# Reshaping a nanobody against a Streptomycetaceae oxidoreductase

Target, an oxidoreductase from Streptomycetaceae (possibly one domain of it): MDHVACRGGENFLKVWSHSGGRDSVDCYANRGRTNFGGWWVDRISTGNNDLIYYDENGDSVKIERWHDITFPNRPPKVSTIEIL

Starting nanobody: QVQLVESGGGPVEAGGSLRLSCAASGRTDSIKSWAWFRQAPGKEREFLSVLSWLNDYTSIADSVKGRFTMSRDPAKITVYLQMNGLKPEDTAVYYCAASKTFLIGDEWRESDFDDWGQGTQVTVSS

In silico complex, binder last:
């Protein structure tokens, strides 16, 4: 799993998150798993990637490719992300 | 330790409607996603619909889109499949399934689900 520049079109896994008053947008490519650091996730766009993420409550979420999901009220605090 | 019980199946004339119910008992707080599948005689089990409690996400398979609707009762641990415009090719055993994972997507397989009901027969006569 590679952390990549968000340039390069719609194919990347794209994650909008915040922590401590700071916003971040991170893009990823290729199968693999990485720690996400427990940031509050506001939006995910999967692009051409099947995603699973784990939150700090122990819940898992699978999101199929080509979906764009927003978390307006209760953003999850995400510990781990994985492209399947 | 989740039990799922489907109900509401039976014979129906073509063009008719049925509402299937799936009630859960046991450790129902572990259920994050619900699905409906069906299996016609001699065919593989077919995915119809998924409901995930994350963002009230729902998806319905193209083969039944516009005719079938999945919903839940917020006061009960129960999901429904409303089936309208029924056709003889809808004749099948209908299964409810549950997953401990929130599932966001349009195509899911049997292996994505942890618990299954016994099924309810729907028979559509011409």
């Amino acid at each position: 799993m590679d952390h990549v520049a968000c340039r390069g079109g719609e194919n990347f896994l794209k994650v909008w998150s915040h922590s401590g008053g700071r916003d971040s947008v991170d893009c990823y490519a290729n199968r693999g798993r990485t720690n996400f650091g427990g940031w509050w996730v506001d939006r995910i766009s999967t692009g051409n990637n099947d995603l699973i993420y784990y939150d700090e409550n122990g819940d898992s979420v699978k999101i199929e490719r080509w979906h764009d999901i927003t978390f307006p009220n209760r953003p999850p605090k995400v510990s781990t992300i994985e492209i399947l | 330790q989740v039990q799922l019980v489907e109900s509401g199946g039976g014979p129906v004339e073509a063009g008719g409607s049925l509402r299937l119910s799936c009630a859960a008992s046991g450790r129902t707080d572990s259920i994050k996603s619900w699905a409906w599948f069906r299996q016609a005689p001699g065919k593989e089990r077919e995915f119809l619909s998924v409901l995930s409690w994350l963002n009230d996400y729902t998806s319905i398979a193209d083969s039944v889109k516009g005719r079938f609707t999945m919903s839940r009762d917020p006061a009960k641990i129960t999901v429904y499949l409303q089936m309208n415009g029924l056709k003889p090719e809808d004749t099948a055993v209908y299964y409810c399934a549950a997953s401990k994972t929130f599932l966001i997507g349009d195509e899911w397989r049997e292996s994505d689900f942890d618990d299954w009901g016994q099924g309810t027969q729907v028979t559509v006569s011409s």

The site comprises target strand segments D59–I63 and I69–F71, with loop residues E64, H67 and P72. Numbering is sequential along each chain, and residues belong to the binder unless marked as the target's.

CDR3 lies along the first segment, where F102 and I104 form backbone hydrogen bonds with target S60, K62 and E64. From CDR2, L54 rests on target V61 and F71, and N55 hydrogen-bonds to the backbone of target T70. All structures and outcomes here are computed, so read each binding effect as a prediction.

## Variant 1

Is G105->A likely to be harmful to binding?

Prediction: Yes, likely very harmful.

G105 in CDR3 only grazes target E64 and H67, yet adding a methyl group leaves the nanobody without a reliable placement. Glycine may allow a backbone bend that other residues resist.

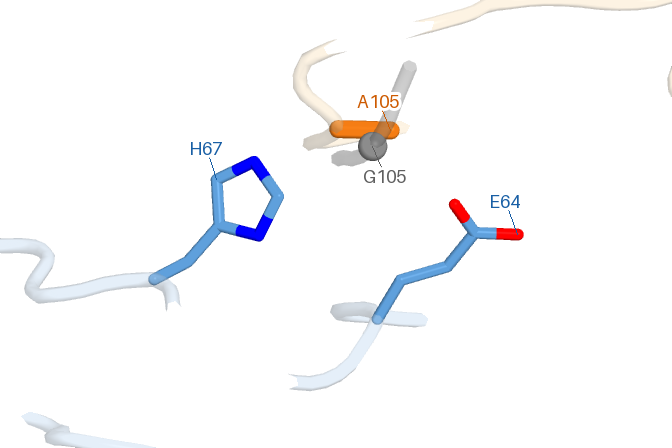
G105->A near target E64 and H67, with the old residue gray, the new one orange and the target's residues blue. These views use one predicted model apiece and draw its polar contacts as dashes; a bond that most other predictions lack is treated as absent in the text.

## Variant 2

Would you expect S99->A + F102->P + S111->E to destabilise the binder–target complex?

Prediction: Yes, the complex is likely greatly destabilised.

S99 and S111 make no lasting contact, whereas F102 lies against target D59 and V61 and pairs with the target backbone. No dependable pose remains, plausibly because proline lacks the amide hydrogen used in such pairing.

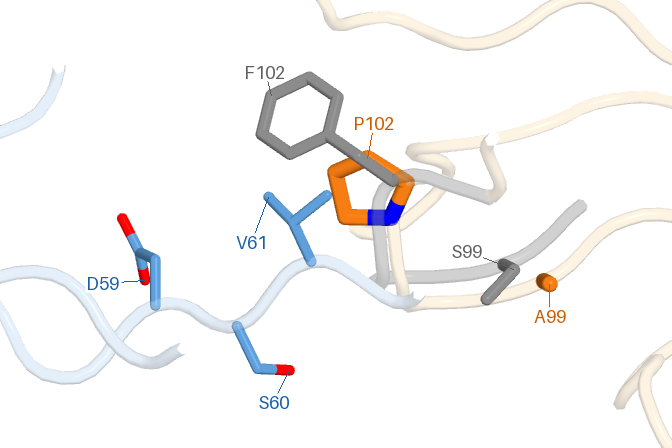
F102->P and S99->A with target D59, S60 and V61.

## Variant 3

Does I104->F + D106->P + E107->N favour or disfavour binding to the target?

Prediction: It is expected to disfavour binding strongly.

I104 nestles against target I63 and I69, and the D106 backbone bonds to target E64. The docking becomes uncertain. A bulky ring or rigid proline could outweigh any relief from removing negative charges near target E64.

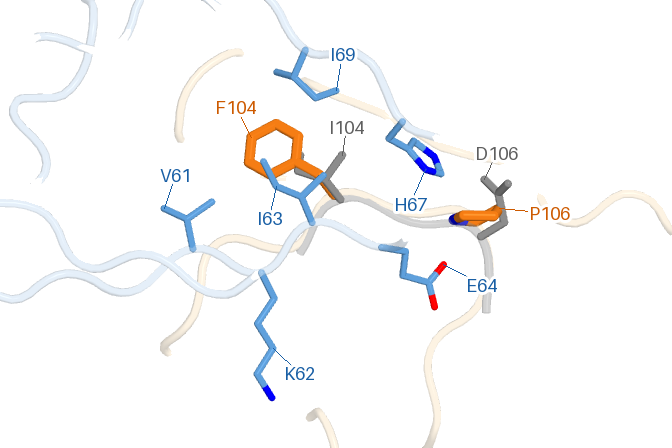
I104->F and D106->P with target I63, E64 and I69.

## Variant 4

Is G105->R likely to harm binding?

Prediction: Yes, the likely harm is large.

Arginine could in principle pair with target E64, which glycine merely brushes, but no convincing complex forms. As with alanine, the cost may lie in losing glycine's flexibility.

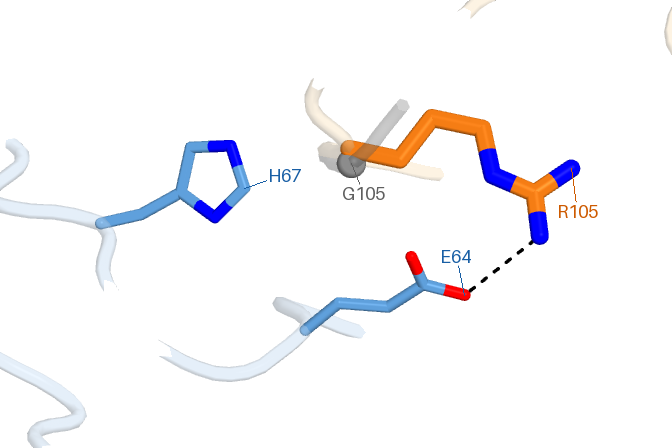
G105->R with target E64 and H67.

## Variant 5

Would you expect L103->Y + I104->T to destabilise the complex?

Prediction: Yes, it is likely much less stable.

L103 leans on target K62, and I104 on target I63 and I69. The variant cannot be placed reliably. Small, polar threonine probably suits those isoleucines poorly, though tyrosine may share the blame.

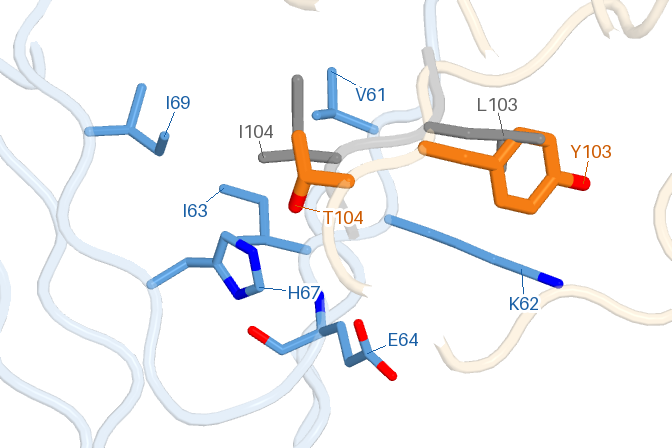
I104->T and L103->Y, overlaid on the earlier pose, with target K62, I63 and I69.

## Variant 6

Does W53->L favour or disfavour binding?

Prediction: It favours modelled binding.

Neither residue at this CDR2 position steadily touches the target. Elsewhere, D106 gains a hydrogen bond to target H67 while N55 loses its bond to target T70, an exchange that does not clearly explain the gain. This becomes the working design.

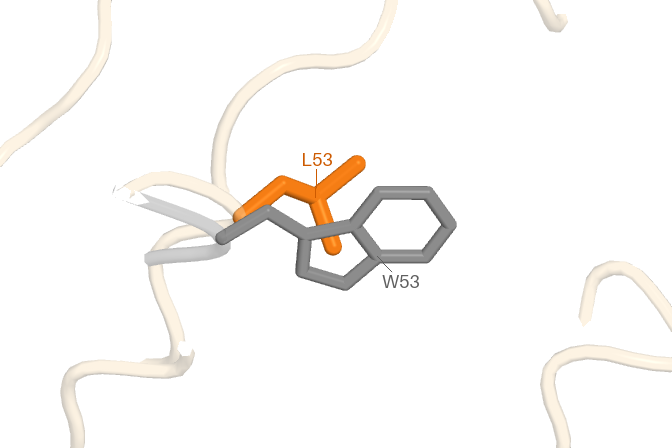
W53->L, with no target residue near enough to draw.

## Variant 7

Is E107->S + F113->L likely to be harmful to binding?

Prediction: No, likely highly beneficial.

E107 holds a negative charge near target E64. Serine removes that charge, keeps the backbone hydrogen bond and adds its own bond to the glutamate. W108 also settles against target E64, and N55 regains target T70 as D106 releases target H67.

Trading repulsion for a hydrogen bond is a plausible explanation, although L113, without steady target contact, may contribute indirectly. Both substitutions are carried forward.

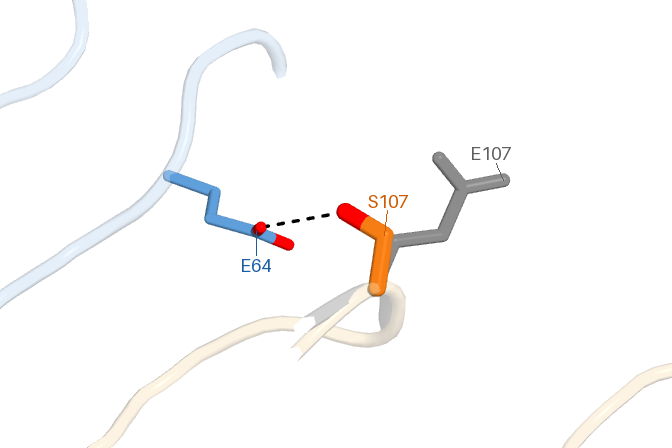
E107->S with target E64.

## Variant 8

Would you expect L54->Q to destabilise the complex?

Prediction: Yes, it is likely severely destabilised.

Leucine covers target V61 and F71, while glutamine only skims them and target Y53. N55 also loses its bond to target T70. This hydrophobic patch appears to need a nonpolar partner.

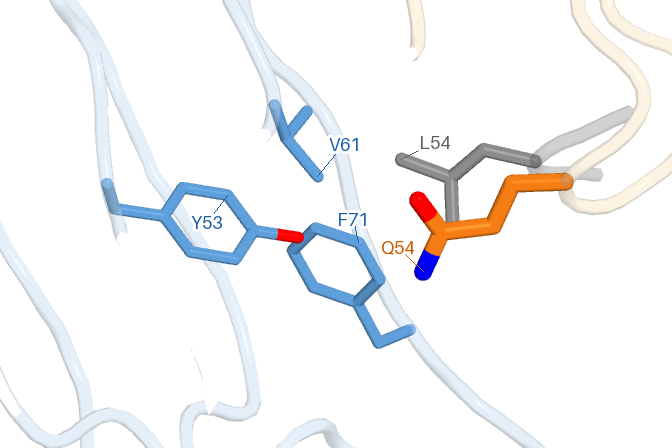
L54->Q with target Y53, V61 and F71.

## Variant 9

Does L54->I + G105->L favour or disfavour binding?

Prediction: It strongly disfavours computed binding.

Isoleucine preserves the contacts with target V61 and F71, L105 meets target E64, and I104 reaches target H67. However, W108 comes away from target K62 and E64, and positive R109 approaches target K62. Replacing glycine may rearrange CDR3, though neither substitution is tested alone.

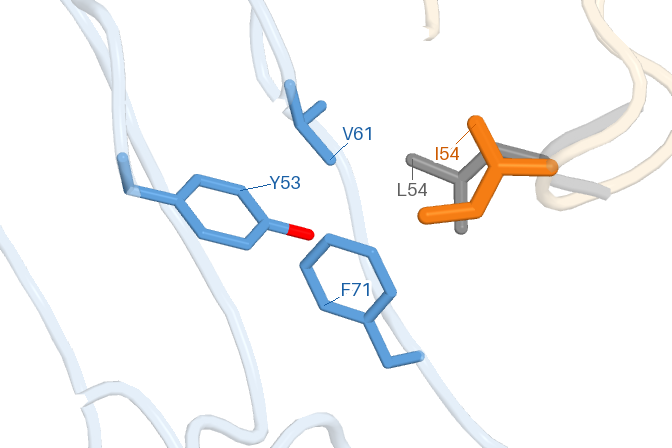
L54->I with target Y53, V61 and F71.

## Variant 10

Is S99->A + S111->E likely to harm binding?

Prediction: No, likely neutral.

Neither position engages the target steadily, before or after, and the working design stays unchanged. This points to proline as the trouble in variant 2, although the background now differs.

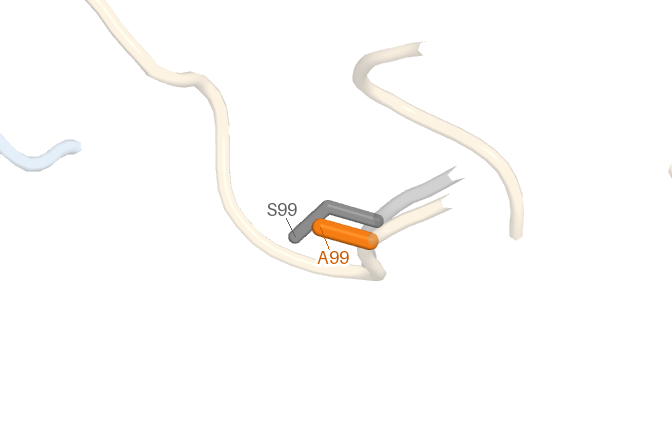
S99->A, with no target residue near enough to draw.

## Variant 11

Would you expect L103->W + G105->L + S107->R to destabilise the complex?

Prediction: Yes, a large loss of stability is likely.

The variant adds bulk beside target K62, replaces the glycine and removes the serine hydroxyl that bonds to target E64. No trustworthy pose emerges. Losing glycine might be enough to account for that.

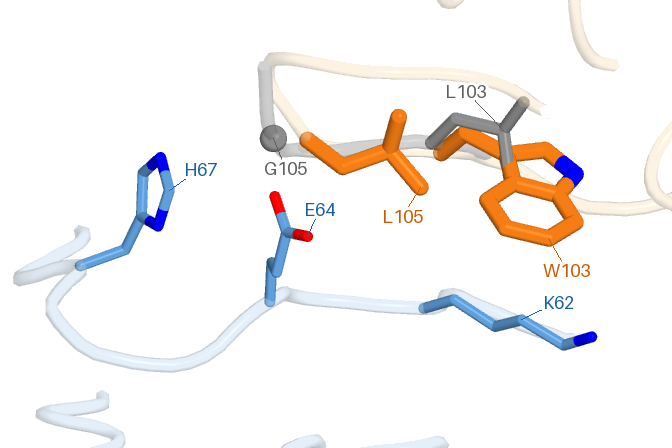
L103->W and G105->L with target K62, E64 and H67.

## Variant 12

Does L103->F + D106->Y + D112->S favour or disfavour binding?

Prediction: It is expected to disfavour binding heavily.

Target K62 is held by L103's nonpolar contact and a salt bridge from D112. Serine cannot replace that charge, and the new rings may crowd the loop. With the placement uncertain, these causes cannot be separated.

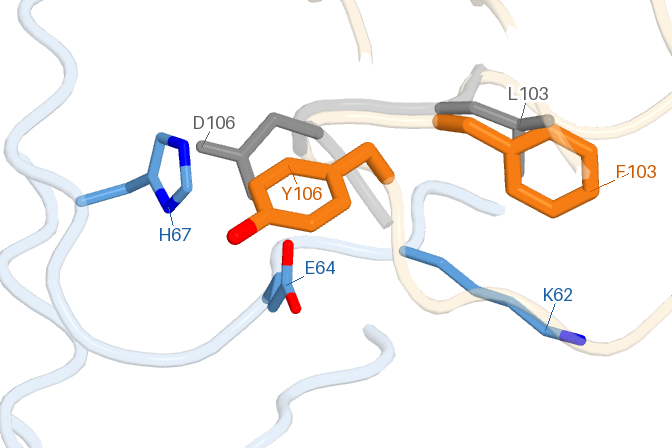
D106->Y and L103->F with target K62, E64 and H67.

## Variant 13

Is Y57->W + F102->P + D106->R likely to be harmful to binding?

Prediction: Yes, likely very harmful.

In the working design, Y57 hydrogen-bonds to target H67 and the D106 backbone to target E64. The variant finds no settled pose. Proline again probably interrupts backbone pairing, whatever attraction arginine offers the glutamate.

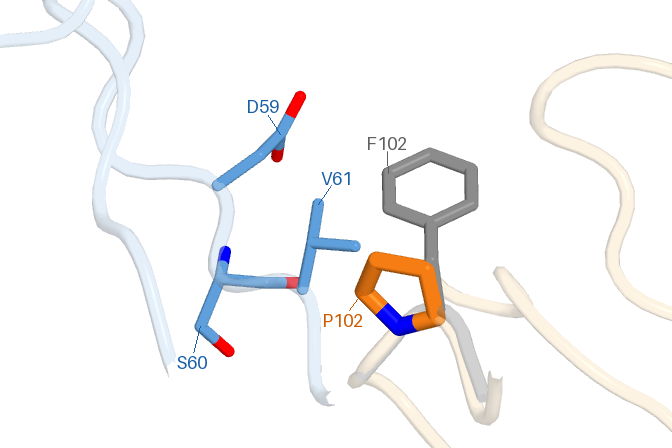
F102->P, overlaid on the earlier pose, with target D59, S60 and V61.

## Variant 14

Would you expect D56->G + F102->T + S111->E to destabilise the complex?

Prediction: No, the complex is likely stabilised.

T102 keeps the backbone bonds to target S60 and K62 and still touches target V61, though no longer target D59. L54 slips off target V61, and positions 56 and 111 remain without steady contacts.

The contacts do not explain the gain. Threonine's preference for strands may help, as may glycine's freedom in CDR2. All three substitutions enter the working design.

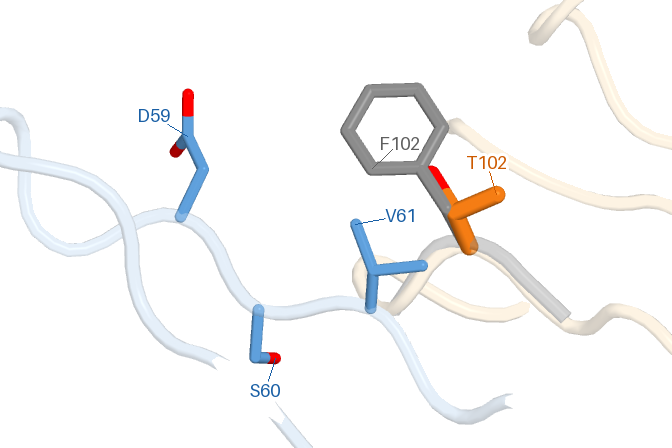
F102->T with target D59, S60 and V61.

## Variant 15

Does T101->N + G105->Y favour or disfavour binding?

Prediction: It sharply disfavours modelled binding.

T101 hydrogen-bonds to target S60 and fits along target S60–K62. The variant has no well-defined placement. Asparagine may fit less well, but the missing glycine is again a suspect.

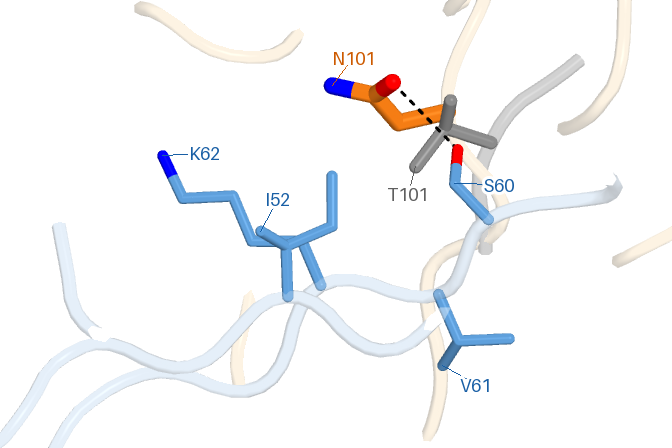
T101->N with target I52, S60, V61 and K62.

## Variant 16

Is N55->K + L103->F likely to harm binding?

Prediction: Yes, the likely harm is severe.

K55 still bonds to the backbone of target T70, and F103 still rests on target K62. Yet T101 and W108 lose their grip on that lysine, W108 leaves target E64, and R109 brings positive charge near target K62. The ring may displace its neighbours, though K55 could also contribute.

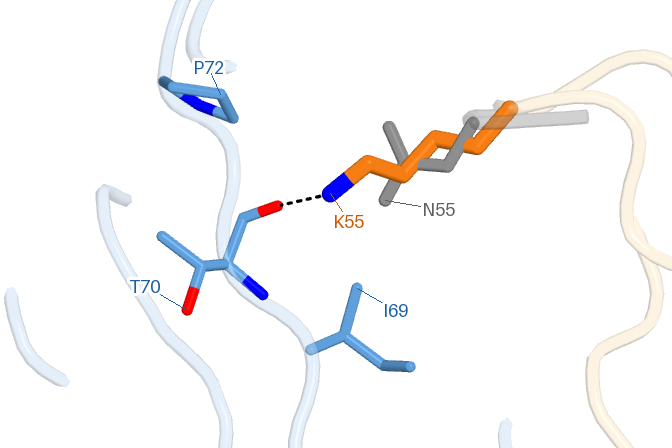
N55->K with target I69, T70 and P72.

## What this target wants

The best design is variant 14, with far better predicted binding than the start. It carries W53->L + D56->G + F102->T + E107->S + S111->E + F113->L.

Final sequence: QVQLVESGGGPVEAGGSLRLSCAASGRTDSIKSWAWFRQAPGKEREFLSVLSLLNGYTSIADSVKGRFTMSRDPAKITVYLQMNGLKPEDTAVYYCAASKTTLIGDSWREEDLDDWGQGTQVTVSS

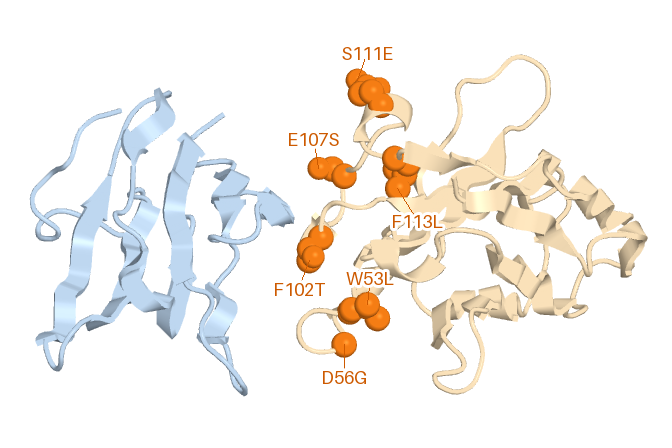
The final complex, with the target pale blue, the binder pale orange and side chains that differ from the start as orange spheres.

The predictions favour a CDR3 that pairs with the target backbone through positions 102 and 104. Threonine or phenylalanine serves at 102, with T101 beside it, I104 against target I63, H67 and I69, and glycine at 105. Target K62 is best met by L103, W108 and acidic D112, and target E64 by a small, neutral hydrogen-bond donor at 107. In CDR2, nonpolar L54 covers target F71 while N55 bonds to target T70.

The predictions argue against replacing G105 or making position 54 polar. On the weaker evidence of combined substitutions, they also discourage proline at 102, aromatic residues at 103, and phenylalanine or threonine at 104.